The most distinctive residue at this site is a phenylalanine that sits on a target helix among aliphatic side chains, with arginines on either side of the patch. The target is a CBS domain-containing protein from a Hadesarchaea archaeon, possibly just one domain of it, and the binder is a 68-residue minibinder.

Target: MSELSLRLRSRGLHMGIPVKELMSEKVVTVEVDTPLAKVAETMRRRNVGCVVVCERGKPVGVITEWDIMRKVVEKNLEPGRFRARDVMSSPLISVTRGTDVMEALKLMVKRRIRRLPVVEGGRLLGIVTLVDLFSVVQERREMVAEVEKIVGRK

Starting binder: MITPEELAKMSEEEVREYFRKIPKEEADKIFAEVMRVLKSGEGSPSFQGELSIKAIILAELFLNGKYQ

This is the structural model for those sequences.
Amino acid sequence: MSELSLRLRSRGLHMGIPVKELMSEKVVTVEVDTPLAKVAETMRRRNVGCVVVCERGKPVGVITEWDIMRKVVEKNLEPGRFRARDVMSSPLISVTRGTDVMEALKLMVKRRIRRLPVVEGGRLLGIVTLVDLFSVVQERREMVAEVEKIVGRK
Amino acid sequence: MITPEELAKMSEEEVREYFRKIPKEEADKIFAEVMRVLKSGEGSPSFQGELSIKAIILAELFLNGKYQ
Repeated sequence: MSELSLRLRSRGLHMGIPVKELMSEKVVTVEVDTPLAKVAETMRRRNVGCVVVCERGKPVGVITEWDIMRKVVEKNLEPGRFRARDVMSSPLISVTRGTDVMEALKLMVKRRIRRLPVVEGGRLLGIVTLVDLFSVVQERREMVAEVEKIVGRK
Repeated sequence: MITPEELAKMSEEEVREYFRKIPKEEADKIFAEVMRVLKSGEGSPSFQGELSIKAIILAELFLNGKYQ
């Protein structure tokens, strides 16, 4: 076990990749009063499975396509009666731009969510996804394994 | 080697036990295949959801040193 590998493991839960390096800054949003049909249309037109719901410029919730399926369609409810605020997951679960990748992943596991808005001071800065974060985990493991091969070959 | 389909059907406890027993190289291959499937979006939303839960468990095991 190399010294570098031990250092990475001992701090390693972590370390030192903030979500700001991975987040998408192009986040699709809707307002709390947006009719559900318009929310769905926005998802299709923008080719996204998730939108952030804002109230007077502040992010307050999230809607996924799965939320619409579970909360409205599967319950055979009339979609025309719903606004974004009626379907969104709230209060908003988010992270800050300096949040470490592993902290973000642990939050996703704990809360059973696959997307996290990045928010600071009430401002929406971006969004990260489960796949983005796992890609970093895979890269970190490959880098550590490669370093161990180099330094551990004596 | 377990497939993503088999993994999605396992309980969380079964996943943890399985990955404690297998070699690191096999775990890495399984994780890579899981990532490919999650990226592709193949399968039902339910399958994708279950696979995502299991992938989070794997990430915990990898980075907390829960297997060899």

All structures and binding effects here come from a computer model, and none has been measured. A script picks each edit and applies it to the best design so far, which I call the reference. At the start, binder helices 3 and 4 meet around that phenylalanine, the target's Phe134.

## Design 1: A59E

Binder Ala59, on helix 4, rests against the target's Phe134. Computationally, the binder carrying A59E compares unfavorably with the reference. The model cannot place it reliably. In this pose, a carboxylate probably fits poorly where a methyl group met an aromatic ring.

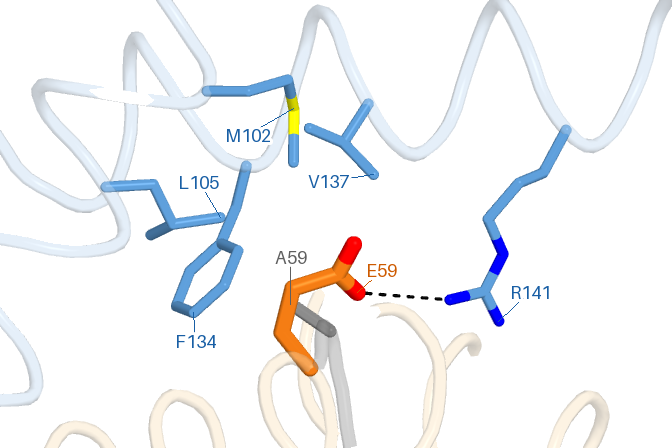
A59E near target Met102, Phe134, Val137 and Arg141, with the old side chain gray, the new one orange and target residues blue. The close-ups each come from a single predicted structure, whose polar contacts are dashed; the text goes by what most predictions agree on, which may be fewer bonds.

## Design 2: I56K

Binder Ile56, on helix 4, nestles among the target's Met108, Val109, Leu130 and Phe134. Once I56K is in the sequence, predicted affinity is lower. No dependable binding mode emerges, likely because burying a charge in such a greasy patch is costly.

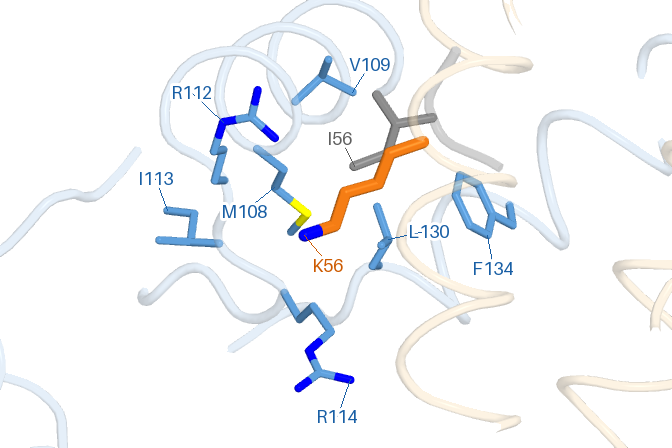
I56K with target Met108, Val109, Leu130, Phe134 and their neighbors.

## Design 3: E60R

Binder Glu60, also on helix 4, only grazes the target's Val109. When E60R is modeled, the complex is destabilized, and its geometry is uncertain. That faint contact doesn't explain the loss, but reversing the charge may suit this lysine- and arginine-rich surface badly.

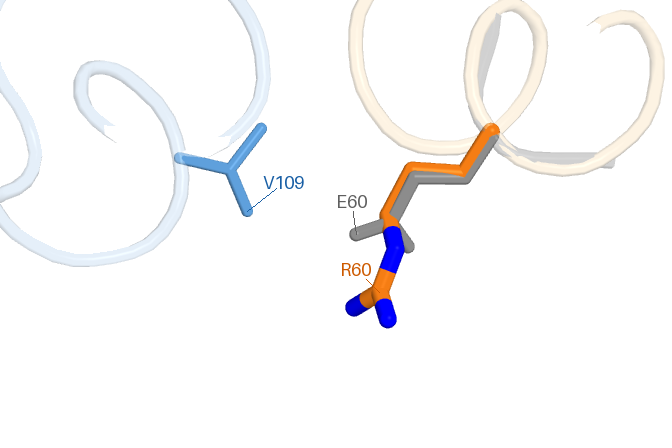
E60R laid onto the earlier design's pose, beside target Val109.

## Design 4: S52Y

Binder Ser52 lies on helix 4 against the target's Arg114. With S52Y, predicted binding deteriorates relative to the reference. The model finds no convincing arrangement, so I suspect there is too little room for a tyrosine ring.

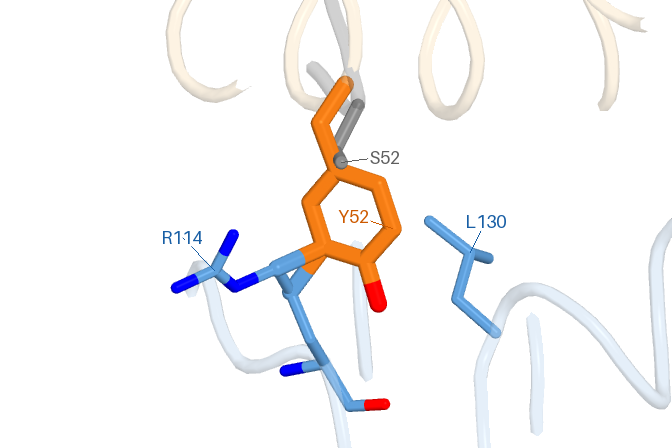
S52Y with target Arg114 and Leu130.

## Design 5: F62Q

Binder Phe62, late in helix 4, leans on the target's Arg141. The F62Q variant, modeled with the target, seems a weaker binder, and its placement is unresolved. An aromatic face makes a good partner for arginine, and a flexible amide probably cannot replace it. The starting design remains the reference.

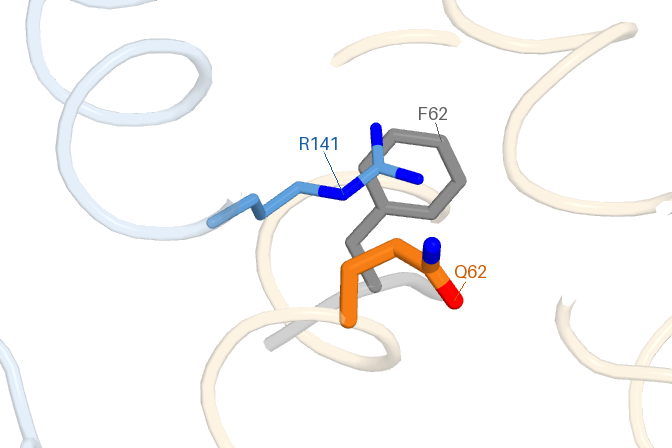
F62Q beside target Arg141.

## Design 6: L38I

Binder Leu38, on helix 3, just brushes the target's Val131. Computationally, L38I compares very favorably with the reference, and it is carried forward.

The binder shifts on the target. Ile38 now meets target Phe134 and makes a backbone hydrogen bond to target Arg114. Binder Met35 settles against target Gln138, binder Lys39 hydrogen-bonds to that same glutamine, and binder Ile56 reaches target Lys106. Meanwhile, binder Phe31 and Ala59 leave Phe134, and binder Ser52 leaves Arg114. Isoleucine differs from leucine only in branching nearer the backbone, so the gain probably comes from a change of shape that reseats both helices.

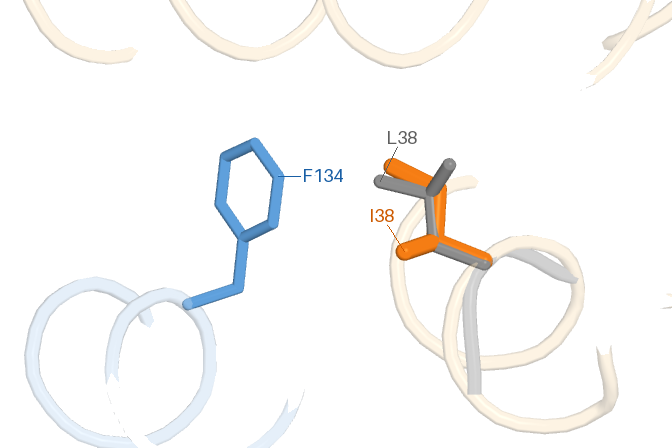
L38I beside target Phe134, with the old binder laid onto the new pose.

## Design 7: D28S

Binder Asp28, on helix 3, forms a salt bridge with the target's Arg141. With D28S in the sequence, expected affinity is much lower, and no trustworthy pose appears. Serine cannot balance the arginine's charge, which suggests that this pair helps anchor helix 3.

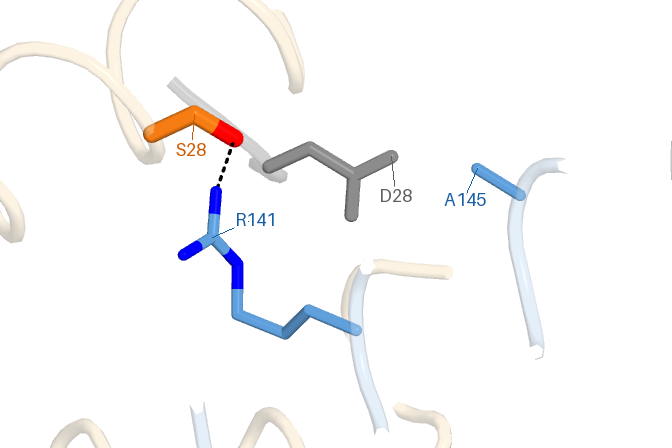
D28S with target Arg141 and Ala145.

## Design 8: S52E

In the current reference, binder Ser52 sits against the target's Val109 and Phe134. When S52E is modeled, the complex is strongly destabilized.

Glu52 does form a salt bridge with target Arg114, and it touches target Val109 and Leu130. But the binder moves, breaking the hydrogen bond from its Lys39 to target Gln138 and the salt bridge from its Lys24 to target Glu148. Lys24 ends up near the like-charged target Arg141. Accommodating the longer side chain apparently costs more than the new ion pair returns.

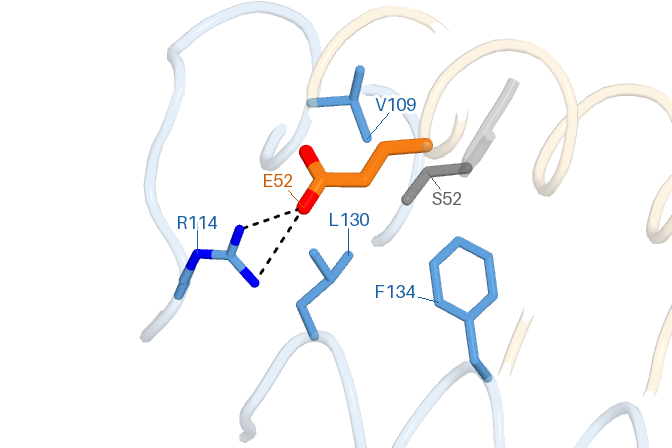
S52E among target Val109, Arg114, Leu130 and Phe134.

## Design 9: S52V

This edit again replaces binder Ser52, next to the target's Val109 and Phe134. For S52V, computed binding deteriorates sharply, with no reliable docking. Tyrosine, glutamate and valine differ in chemistry but are all larger than serine, so limited space is the simplest shared explanation.

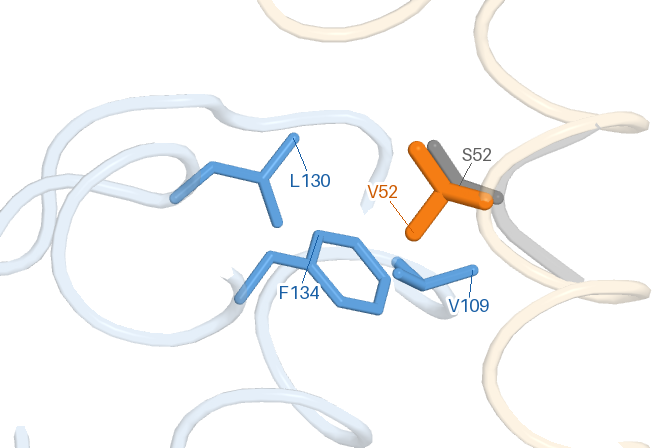
S52V laid onto the earlier design's pose, near target Val109, Leu130 and Phe134.

## Design 10: F62Y

Binder Phe62 now contacts the target's Arg140, Arg141 and Val144. Modeled in the complex, F62Y seems a far weaker binder, with no well-defined position. Since glutamine also lost here, the site may want a ring without a polar tip, though the contacts don't show why one hydroxyl costs so much.

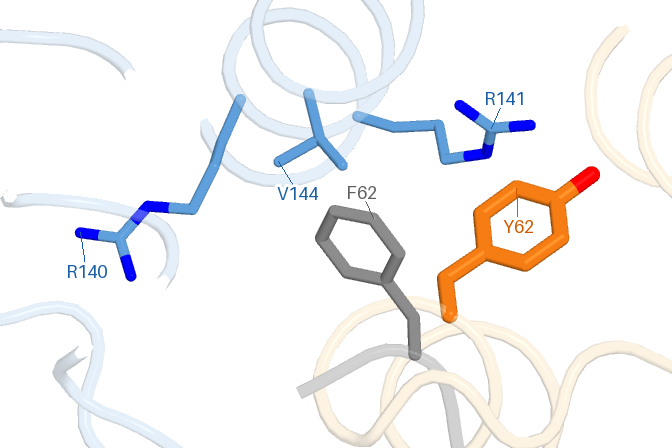
F62Y with target Arg140, Arg141 and Val144.

## Design 11: N64F

Binder Asn64, near the end of helix 4, has only a glancing contact with the target's Leu13. Computationally, N64F compares very unfavorably with the reference.

Phe64 reaches target Leu13, His14 and Met102, but the pose changes. The salt bridge from binder Lys24 to target Glu148 goes, as do the contacts of binder Phe31 with target Val137 and binder Ala59 with Met102. Added bulk at the edge seems to pull the binder out of a better fit.

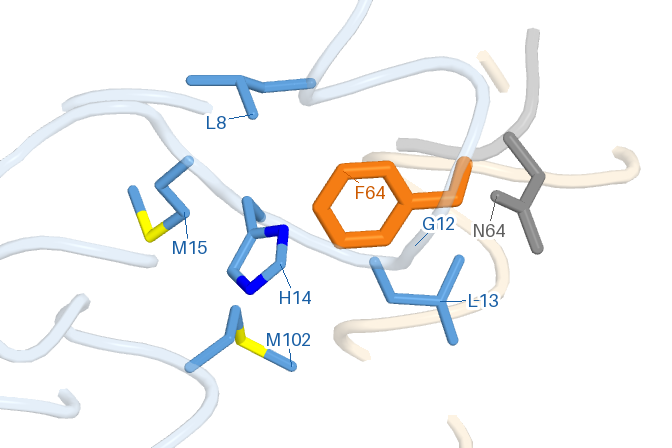
N64F near target Leu13, His14, Met15 and Met102.

## Design 12: G49N

Binder Gly49, early in helix 4, makes scant contact with the target's Val109 and Arg112. Once G49N is in place, predicted affinity is higher, and L38I+G49N becomes the reference.

Asn49 hydrogen-bonds to the backbone of Val109 and lies against Arg112. A short amide suits an exposed backbone group at the end of a target helix, and this likely outweighs the lost contacts of binder Phe31 with target Val137 and binder Leu63 with target Met15.

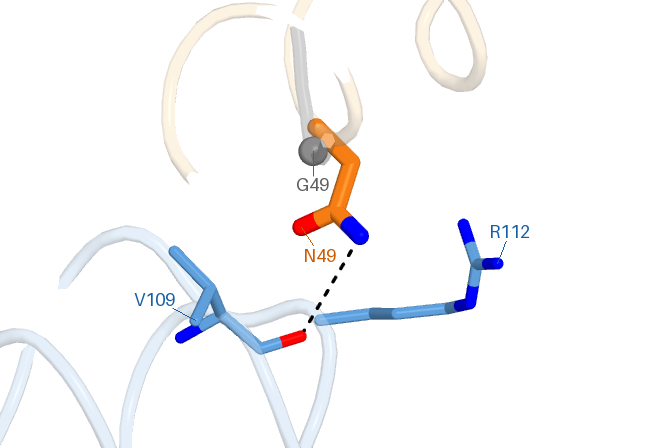
G49N with target Val109 and Arg112.

## Design 13: Y67L

Binder Tyr67 is in the C-terminal loop and has no lasting contact with the target. When Y67L is modeled, the complex is greatly destabilized.

Leu67 has no steady target partner either, yet the binder shifts and loses the hydrogen bonds from its Ile38, Lys39 and Asn49 to target Arg114, Gln138 and Val109, respectively. Local contacts don't explain this, although the tyrosine may support the binder's own fold.

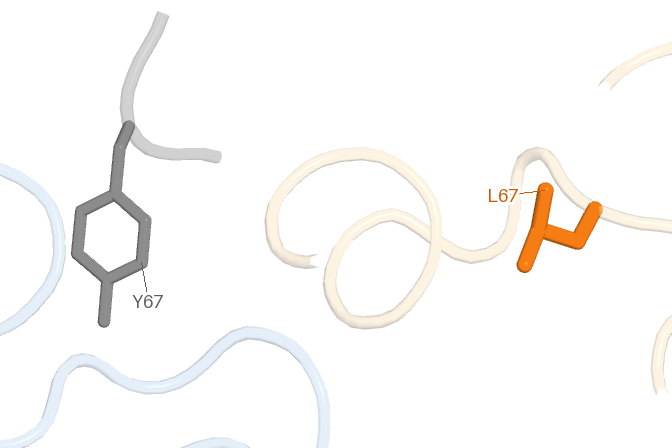
Y67L with the old binder laid onto the new pose and no target residue close enough to draw.

## Design 14: K39N

Binder Lys39, on helix 3, lies along the target's Val131 and hydrogen-bonds to its Gln138. With K39N, modeled binding deteriorates badly relative to the reference.

Asn39 keeps Val131 but drops the bond to Gln138, probably because it is too short. The pose slides, bringing binder Ala59 and Leu63 onto target Val137. It also separates binder Met35 from Gln138, binder Ser52 from target Phe134, and binder Asn49 from its backbone partner on the target.

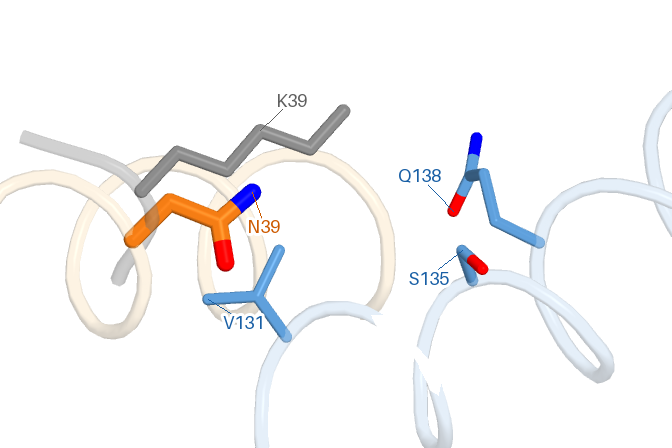
K39N with target Val131, Ser135 and Gln138.

## Design 15: E60R

This edit returns in a new setting, where binder Glu60 forms a salt bridge with the target's Lys106. The modeled E60R variant seems a much weaker binder and cannot be positioned with any certainty. It presumably trades attraction for repulsion, and both attempts fit the idea that positive charge is unwelcome here.

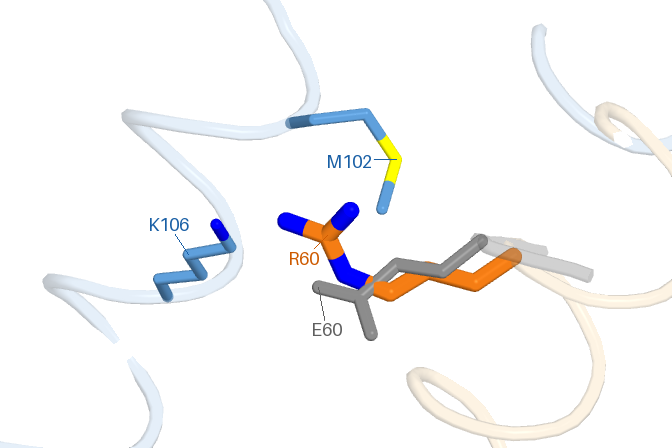
E60R near target Met102 and Lys106.

## Design 16: A59E

Binder Ala59 now touches the target's Met102, whereas in design 1 it faced Phe134. Computationally, the binder carrying A59E compares favorably with the reference, so L38I+G49N+A59E takes over.

Glu59 lies against target Met102 and Val137 and forms salt bridges with target Arg140 and Arg141. Binder Lys39 gains contact with target Ser135, while binder Ile38 loses its backbone hydrogen bond to target Arg114. The reversal from design 1 probably reflects the reseated helices, which let the carboxylate reach the arginines while its carbon chain covers nonpolar surface.

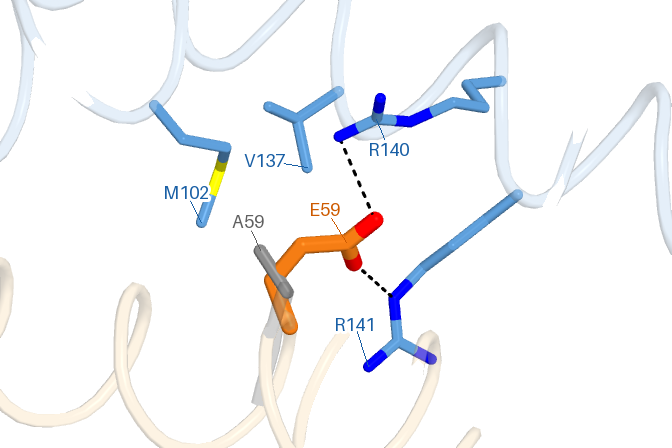
A59E among target Met102, Val137, Arg140 and Arg141.

## Design 17: F31A

Binder Phe31, on helix 3, covers the target's Val137 and Arg141 in this reference. Once F31A is introduced, expected affinity is lower. Ala31 hardly reaches Arg141, and binder Glu59 loses its salt bridge with target Arg140. The ring probably both fills space and steadies the neighboring charged groups.

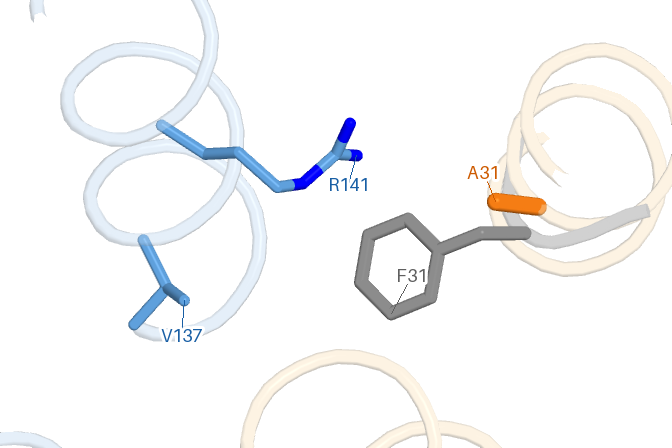
F31A with target Val137 and Arg141.

## Design 18: F31E

This edit puts an acid in place of binder Phe31, over the target's Val137 and Arg141. When F31E is modeled, the complex is severely destabilized.

Glu31 forms a salt bridge with Arg141 but gives up Val137. Farther away, binder Asn49 loses target Val109 and binder Ser52 loses target Phe134. Arg141 already has acidic partners in binder Asp28 and Glu59, so another probably cannot repay the lost nonpolar cover.

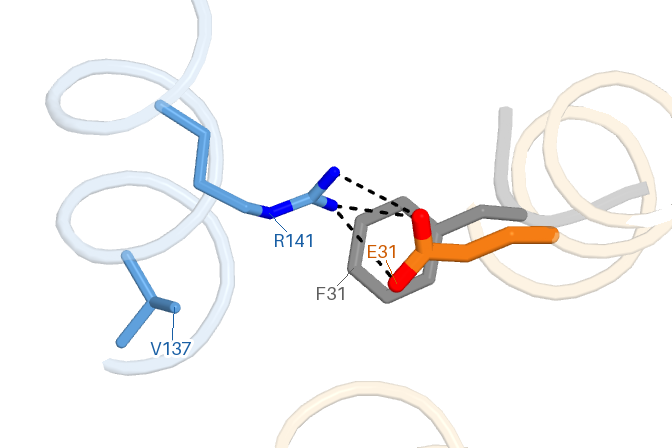
F31E beside target Val137 and Arg141.

## Design 19: F31L

Here a leucine replaces binder Phe31 and its contacts with the target's Val137 and Arg141. For F31L, predicted binding deteriorates.

Leu31 touches Arg141 but not Val137. Binder Asp28 loses its salt bridge with Arg141, and binder Glu59 loses target Arg140 and Met102. All three replacements give up Val137, suggesting that the ring's reach and shape matter beyond simple hydrophobicity.

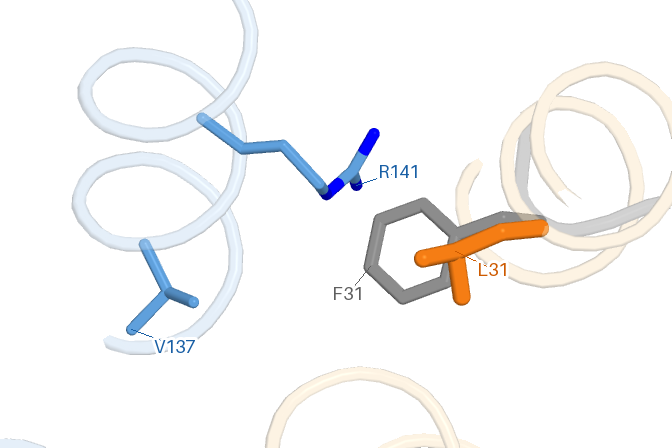
F31L near target Val137 and Arg141.

## What this target wants

The best design overall is L38I+G49N+A59E. It is predicted to bind far better than the start, and the model is confident about its interface.

Final binder: MITPEELAKMSEEEVREYFRKIPKEEADKIFAEVMRVIKSGEGSPSFQNELSIKAIILEELFLNGKYQ

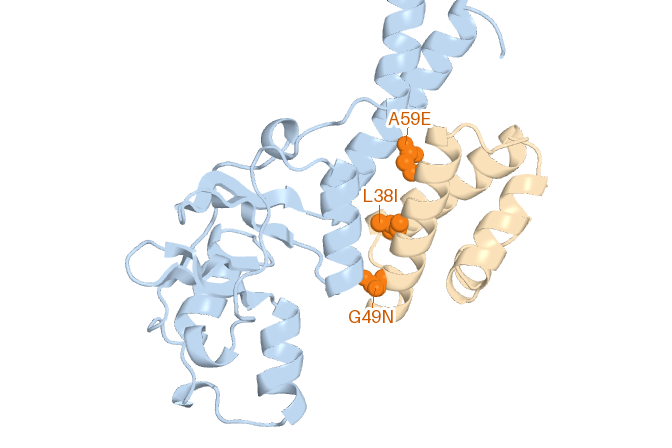
The whole final complex, with the target pale blue, the binder pale orange and the side chains changed by L38I+G49N+A59E as orange spheres.

The predictions favor a snug, mostly nonpolar center around target Phe134 and Val109. Binder Ile38 and Ile56 supply branched hydrophobic side chains, and position 52 does best as a small serine. Binder Met35, Ile53 and Ala55 also line this patch, though none is varied here.

Toward target Arg140 and Arg141, the predictions favor phenylalanines at binder positions 31 and 62 and acids at 28 and 59, with Glu59 helping only in the shifted pose. The favored rim has binder Glu60 opposite target Lys106, the long binder Lys39 reaching target Gln138, and binder Asn49 bonding to the backbone of target Val109.

On the binder, the modeling argues against a buried charge at 56, extra bulk at 52 or 64, positive charge at 60 and polar groups at 62. It also favors keeping Tyr67, despite its lack of steady target contact. Above all, a new salt bridge or hydrophobic contact tends to be a predicted loss when it disturbs the rest of the interface.